# Tuning a nanobody against a plasmid killer protein

A single tryptophan sat among the strands, helices and loops that made up this binding site. It belonged to a plasmid maintenance system killer protein from the Terrabacteria group, and the binder was a 120-residue nanobody. Every structure and every effect on binding described here came from prediction, not measurement.

Target sequence: MAFERQAYKRLDILEAAPNKEALMQLPSNRFEALSGDRKGQYSIRINNKWRICFNWPDDSPTPFNIEIVDYH

Starting nanobody: QVQLQESGGGLVQAGGSLRLSCAASGSISNILRLGWYRQAPGKQRELLASINRAGKTYYADSVKDRFTISRDNAKNTVYLQINSLKPEDTAVYYCNSQVISIGKPNEDYWGQGTQVTVSS

Residues are numbered sequentially along each chain, not by an antibody scheme. Each candidate carried mutations in the nanobody's binding loops (CDR1, CDR2 and CDR3) and was built from the best design so far, the current lead.

## Candidate 1: L34M

Leu34, in CDR1, had no steady contact with the target. With L34M, the binder was predicted to rank alongside the current lead, the starting design. Methionine made no steady contact either, which probably explains the tie, and leucine stayed.

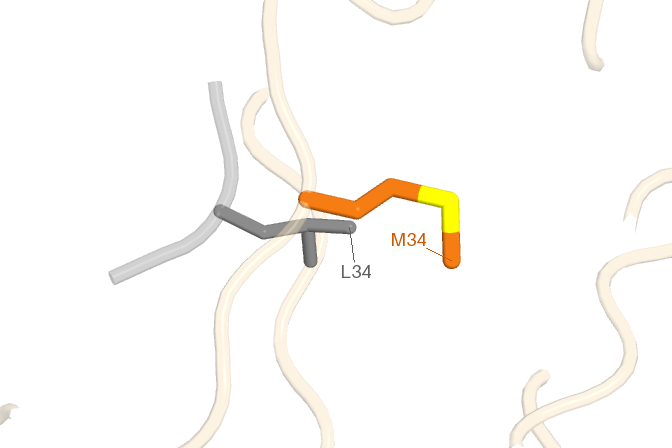
L34M, with the old side chain gray and the new one orange; target residues, blue in other close-ups, are too distant to be drawn. These views use one predicted model apiece and draw its polar contacts as dashes; the text follows the consensus of the predictions, so the two can differ.

## Candidate 2: I102T

Ile102, in CDR3, rested against target Phe3 and Ile68. Compared with the current lead, I102T produced far tighter predicted binding and was carried forward.

Threonine settled against target Trp50. Three hydrogen bonds to the target backbone also appeared, linking binder Arg33 to Pro63, binder Asn52 to Glu15, and the backbone of binder Ser101 to Ile68. The smaller side chain may have let all three loops seat better.

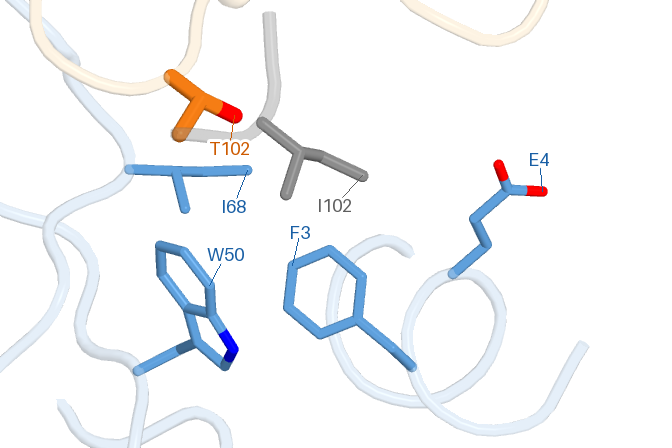
I102T beside target Phe3, Glu4, Trp50 and Ile68.

## Candidate 3: A54V+I100V+G103N

Ala54, in CDR2, touched target Glu15 and Ala16. In CDR3, Ile100 lay against target Leu11, Ile66, Glu67 and Ile68, while Gly103 shared a backbone hydrogen bond with Ile68. Carrying all three mutations, the binder was essentially unchanged in modelled binding, so the lead stood.

Val54 added target Asp12, Val100 lost Leu11, and Asn103 gained a bond to the Asp70 backbone. Binder Pro105 and Asn106 each lost a contact, so gains and losses may have cancelled.

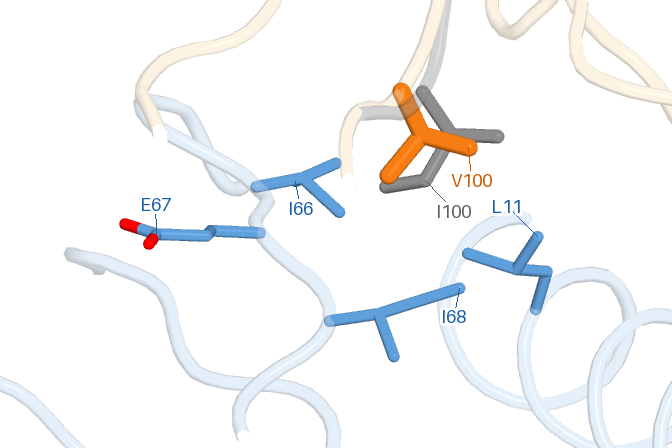
I100V beside target Leu11, Ile66, Glu67 and Ile68.

## Candidate 4: S29V+N30Y+I100V

In CDR1, Ser29 leaned on target Tyr8 and Asn30 hydrogen-bonded to it; Ile100 covered the target's hydrophobic patch of Leu11, Ile66 and Ile68. With this trio, the binder ranked about level with the current lead in the predictions and was not kept.

Val29 reached target Ile68 and Tyr30 bonded to target Asp12. Binder Arg33 and Asn52 lost polar contacts, possibly offsetting those additions.

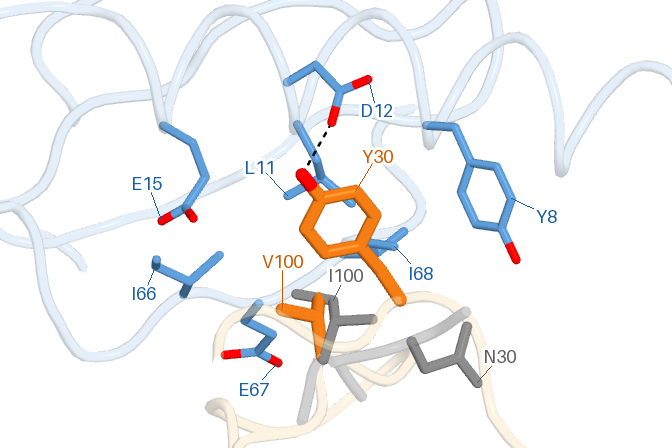
I100V and N30Y among target residues including Tyr8, Leu11, Asp12 and Ile68.

## Candidate 5: S101G

Ser101, in CDR3, paired backbone to backbone with target Ile68. Against the current lead, S101G gave far looser predicted binding. The complex could not be modelled with confidence. Glycine can form the same bond, but its flexibility may have unsettled the loop.

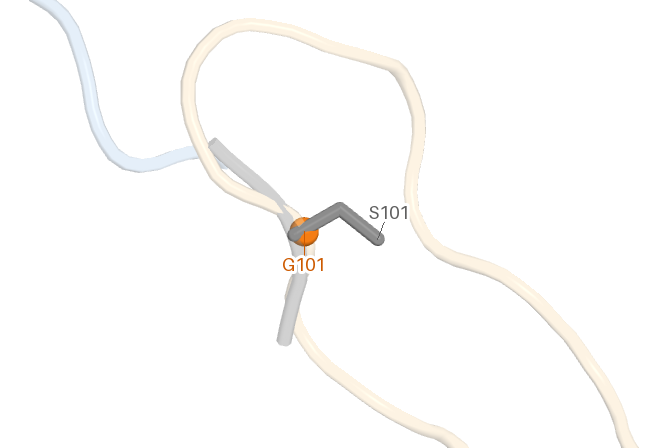
S101G laid onto the earlier design's pose, with no target residue near enough to draw.

## Candidate 6: I100V

Ile100 contacted target Leu11, Ile66, Glu67 and Ile68. Carrying I100V alone, the binder improved in predicted binding and became the current lead, now I100V+I102T.

Valine kept the three hydrophobic partners and let go of Glu67. Being one carbon smaller, it probably fitted the patch more comfortably. Its companion mutations in candidates 3 and 4 had apparently masked this benefit.

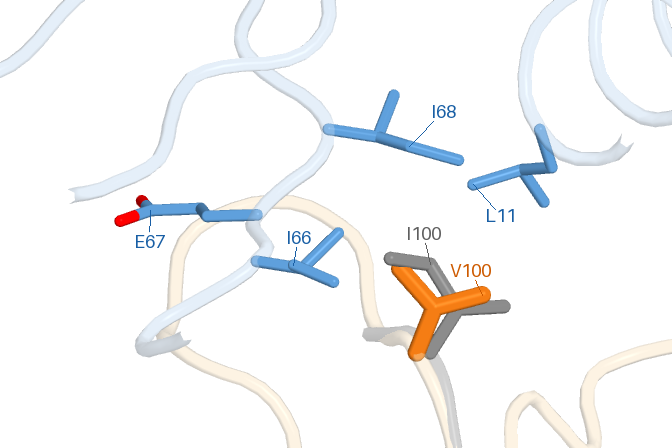
I100V with target Leu11, Ile66, Glu67 and Ile68.

## Candidate 7: S29G+L32Y+R33P

In CDR1, Ser29 touched target Tyr8 and Leu32 touched target Ile66. Arg33 formed a salt bridge with target Glu15 and bonded to the Pro63 backbone. With these mutations, the binder was predicted to rank far below the current lead.

No reliable pose emerged. Proline cannot supply arginine's charge or hydrogen bonds, although any of the three changes could have contributed.

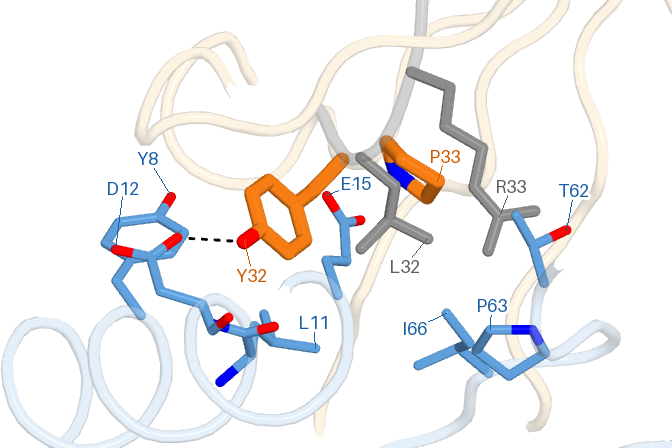
L32Y and R33P near target residues including Glu15, Pro63 and Ile66.

## Candidate 8: S101D

Ser101 held target Ile68 through its backbone alone. Relative to the current lead, S101D produced much weaker computed binding, with no dependable placement on the target. A negative charge may be unwelcome on this acidic surface, though glycine's result suggests that loop shape mattered too.

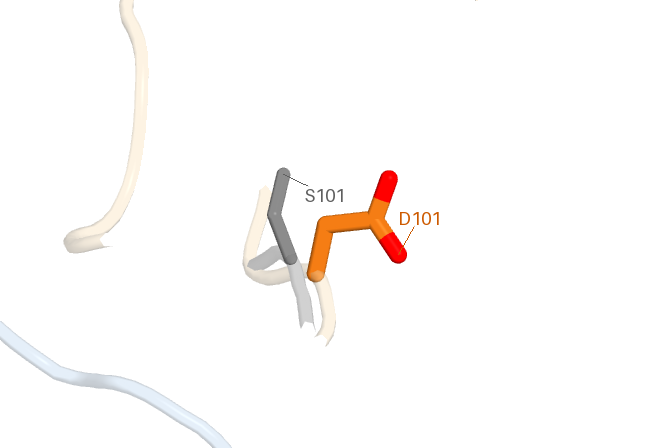
S101D, with no target residue close enough to show.

## Candidate 9: V100L

Val100 nestled against target Leu11, Ile66 and Ile68. Carrying V100L, the binder was severely impaired in predicted binding relative to the current lead, and its pose became uncertain.

Valine and isoleucine both branch next to the backbone, which favors an extended strand. Leucine branches farther out and may have suited neither the strand nor the patch.

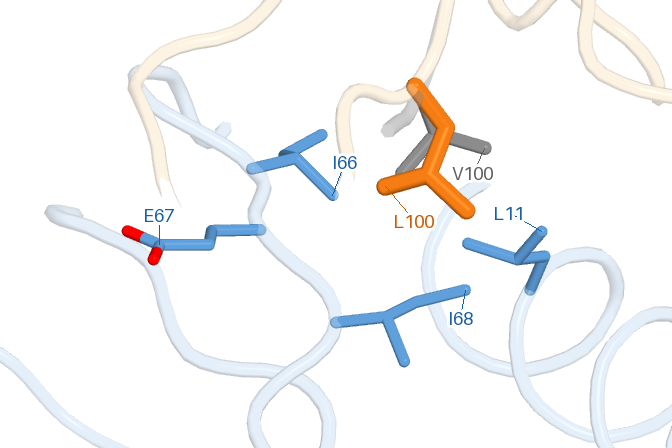
V100L laid onto the earlier design's pose, beside target Leu11, Ile66, Glu67 and Ile68.

## Candidate 10: S101H+T102L+P105Y

These CDR3 positions met target Ile68, Trp50 and Asn65, respectively. With all three mutated, the binder was expected to rank far below the current lead. No convincing complex was found. Three larger side chains may have crowded the loop, but their effects could not be separated.

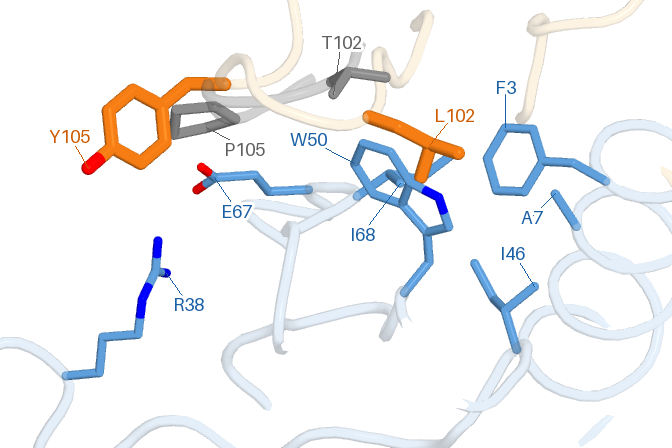
T102L and P105Y laid onto the earlier design's pose, near target residues including Phe3, Trp50, Glu67 and Ile68.

## Candidate 11: S29G+N30K+L32Y

Binder Ser29 and Asn30 engaged target Tyr8, and Leu32 met target Ile66. This combination gave far looser predicted binding than the current lead and no trustworthy pose. It shared S29G and L32Y with candidate 7, which casts suspicion on that pair without isolating either.

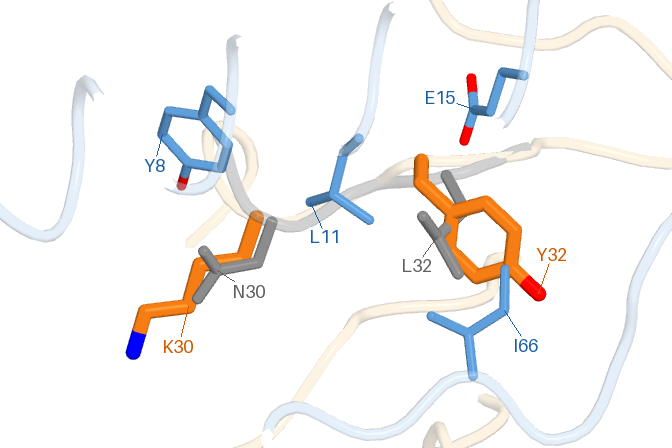
L32Y and N30K beside target Tyr8, Leu11, Glu15 and Ile66.

## Candidate 12: G103N

Gly103 made a backbone hydrogen bond with target Ile68. Carrying G103N, the binder was greatly impaired in modelled binding against the current lead.

Asparagine kept that bond and added one to the target's Asp70 backbone. However, binder Arg33 and Asn52 lost their bonds to the target backbone, and Val100 slipped off target Leu11. The local gain may have shifted the whole binder, a cost that could depend on context, given the tie in candidate 3.

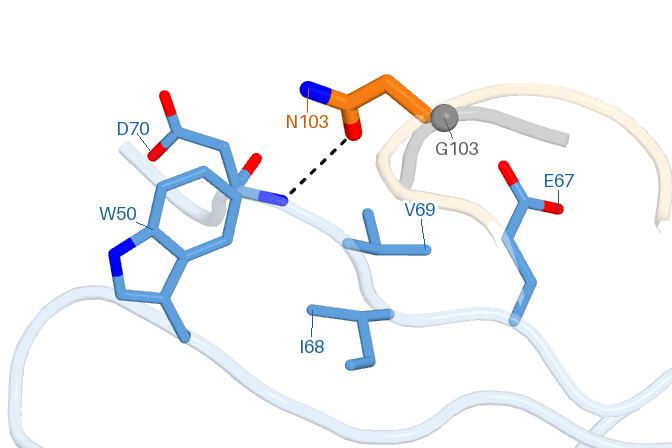
G103N beside target Trp50, Glu67, Ile68, Val69 and Asp70.

## Candidate 13: N30L

Asn30 hydrogen-bonded to target Tyr8. With N30L, the binder was predicted to rank below the current lead.

Leucine spread across target Glu4, Tyr8 and Leu11, but binder Ser29, Leu32 and Arg33 each lost a contact. Fitting it against the helix probably displaced the rest of CDR1.

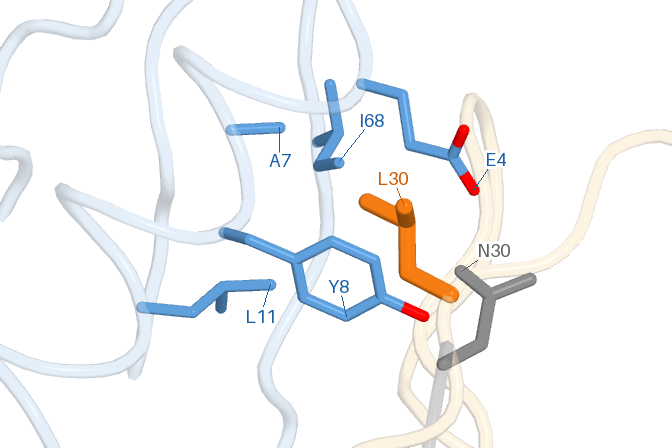
N30L beside target Glu4, Ala7, Tyr8, Leu11 and Ile68.

## Candidate 14: N52L

Asn52, in CDR2, lay against target Glu15 and bonded to its backbone. Compared with the current lead, N52L produced far weaker predicted binding.

Leucine still touched Glu15, but its side chain cannot hydrogen-bond, a likely cause of the drop. Neighboring binder residues Arg53 and Ala54 also lost some packing.

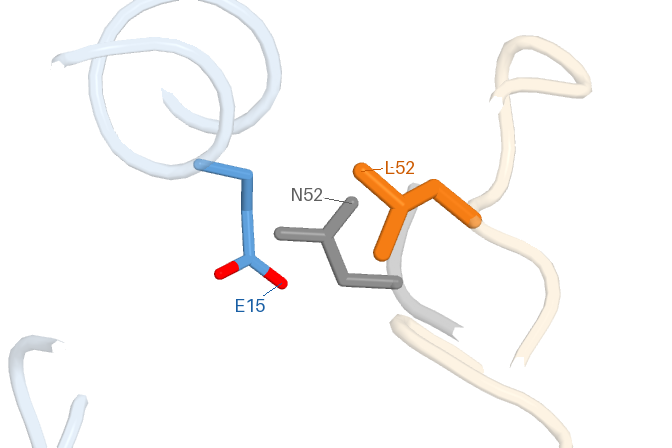
N52L beside target Glu15.

## Candidate 15: N52D

This mutation replaced the amide that Asn52 presented to target Glu15 with a carboxylate. Carrying it, the binder was heavily impaired in computed binding relative to the current lead and could not be placed confidently.

Aspartate has nearly the same shape, but it lacks the hydrogen-bond donor and would probably repel the glutamate.

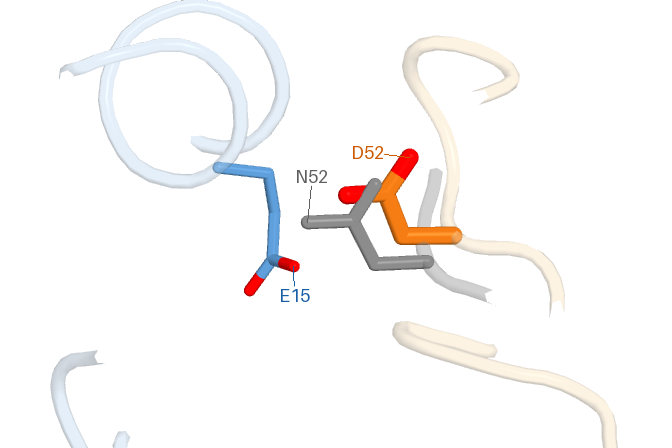
N52D beside target Glu15.

## Candidate 16: S29N+N30R+A54V

Ser29 and Asn30 contacted target Tyr8, while Ala54 touched target Glu15 and Ala16. With these mutations, the binder was predicted to rank above the current lead, and all three were kept.

Asn29 stayed on Tyr8, and Arg30 only grazed the target. Val54 sat against target Asp12 and Ala16, and binder Thr102 picked up target Ile68. Valine may have filled the space along the helix better, but the credit belongs to the set.

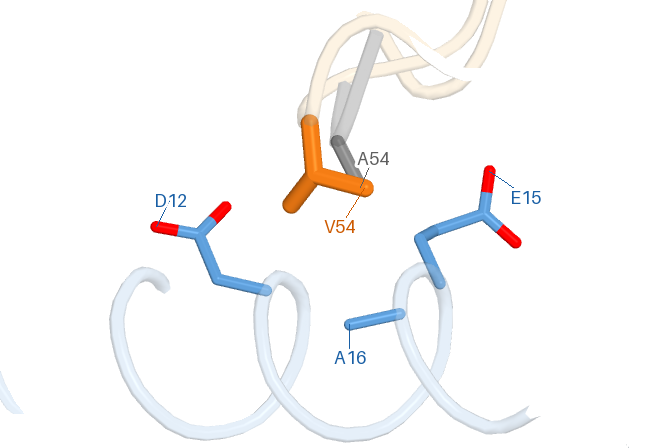
A54V beside target Asp12, Glu15 and Ala16.

## Candidate 17: N29W+N52Q+S101K

Asn29 rested on target Tyr8, while Asn52 and Ser101 bonded to the backbones of target Glu15 and Ile68. Together, the mutations gave looser predicted binding than the current lead.

Trp29 covered target Phe3, Glu4, Ala7, Leu11 and Ile68, and Lys101 kept its backbone bond. Gln52, however, lacked the bond to Glu15, and binder Arg33 lost both polar contacts. The added packing apparently could not compensate.

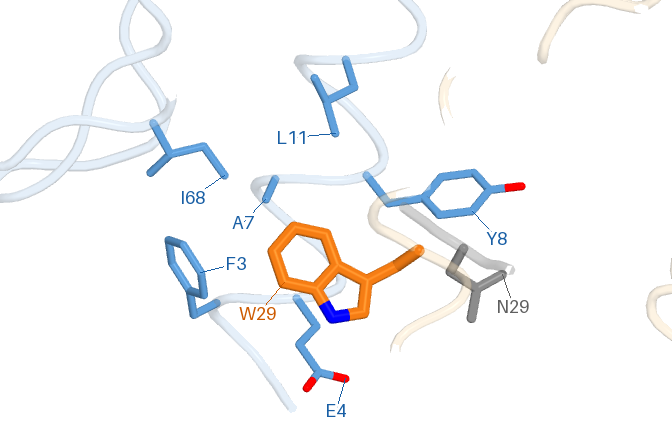
N29W beside target Phe3, Glu4, Ala7, Tyr8, Leu11 and Ile68.

## The resulting design

The best design was candidate 16, carrying S29N+N30R+A54V+I100V+I102T. It had a confidently modelled interface and was predicted to bind far better than the starting nanobody.

Final sequence: QVQLQESGGGLVQAGGSLRLSCAASGSINRILRLGWYRQAPGKQRELLASINRVGKTYYADSVKDRFTISRDNAKNTVYLQINSLKPEDTAVYYCNSQVVSTGKPNEDYWGQGTQVTVSS

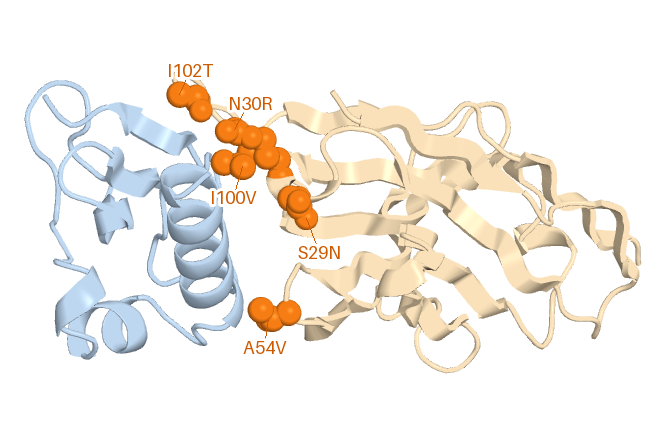
The final complex, with the target pale blue, the binder pale orange and side chains that differ from the start as orange spheres.

## What this target wants

The predictions favored a CDR3 that ran along target Asn65 to Ile68, held by backbone hydrogen bonds from binder Ser101, Gly103, Lys104 and Asn106. Compact side chains did best there: valine at 100 on the hydrophobic patch, serine at 101, threonine at 102 beside target Trp50, and glycine at 103.

On the target's acidic helix, they favored positive charges and hydrogen-bond donors. Binder Arg33 and Asn52 held target Glu15, and binder Arg53 paired with target Asp12. Binder Leu32 covered target Ile66, while Asn29, Arg30 and Val54 helped the nanobody as a group.

The models argued against leucine at binder positions 30, 52 or 100, aspartate at 52 or 101, glycine at 101, and asparagine at 103. New local contacts did not improve predicted binding when they came at the expense of the bonds made by binder Arg33 and Asn52.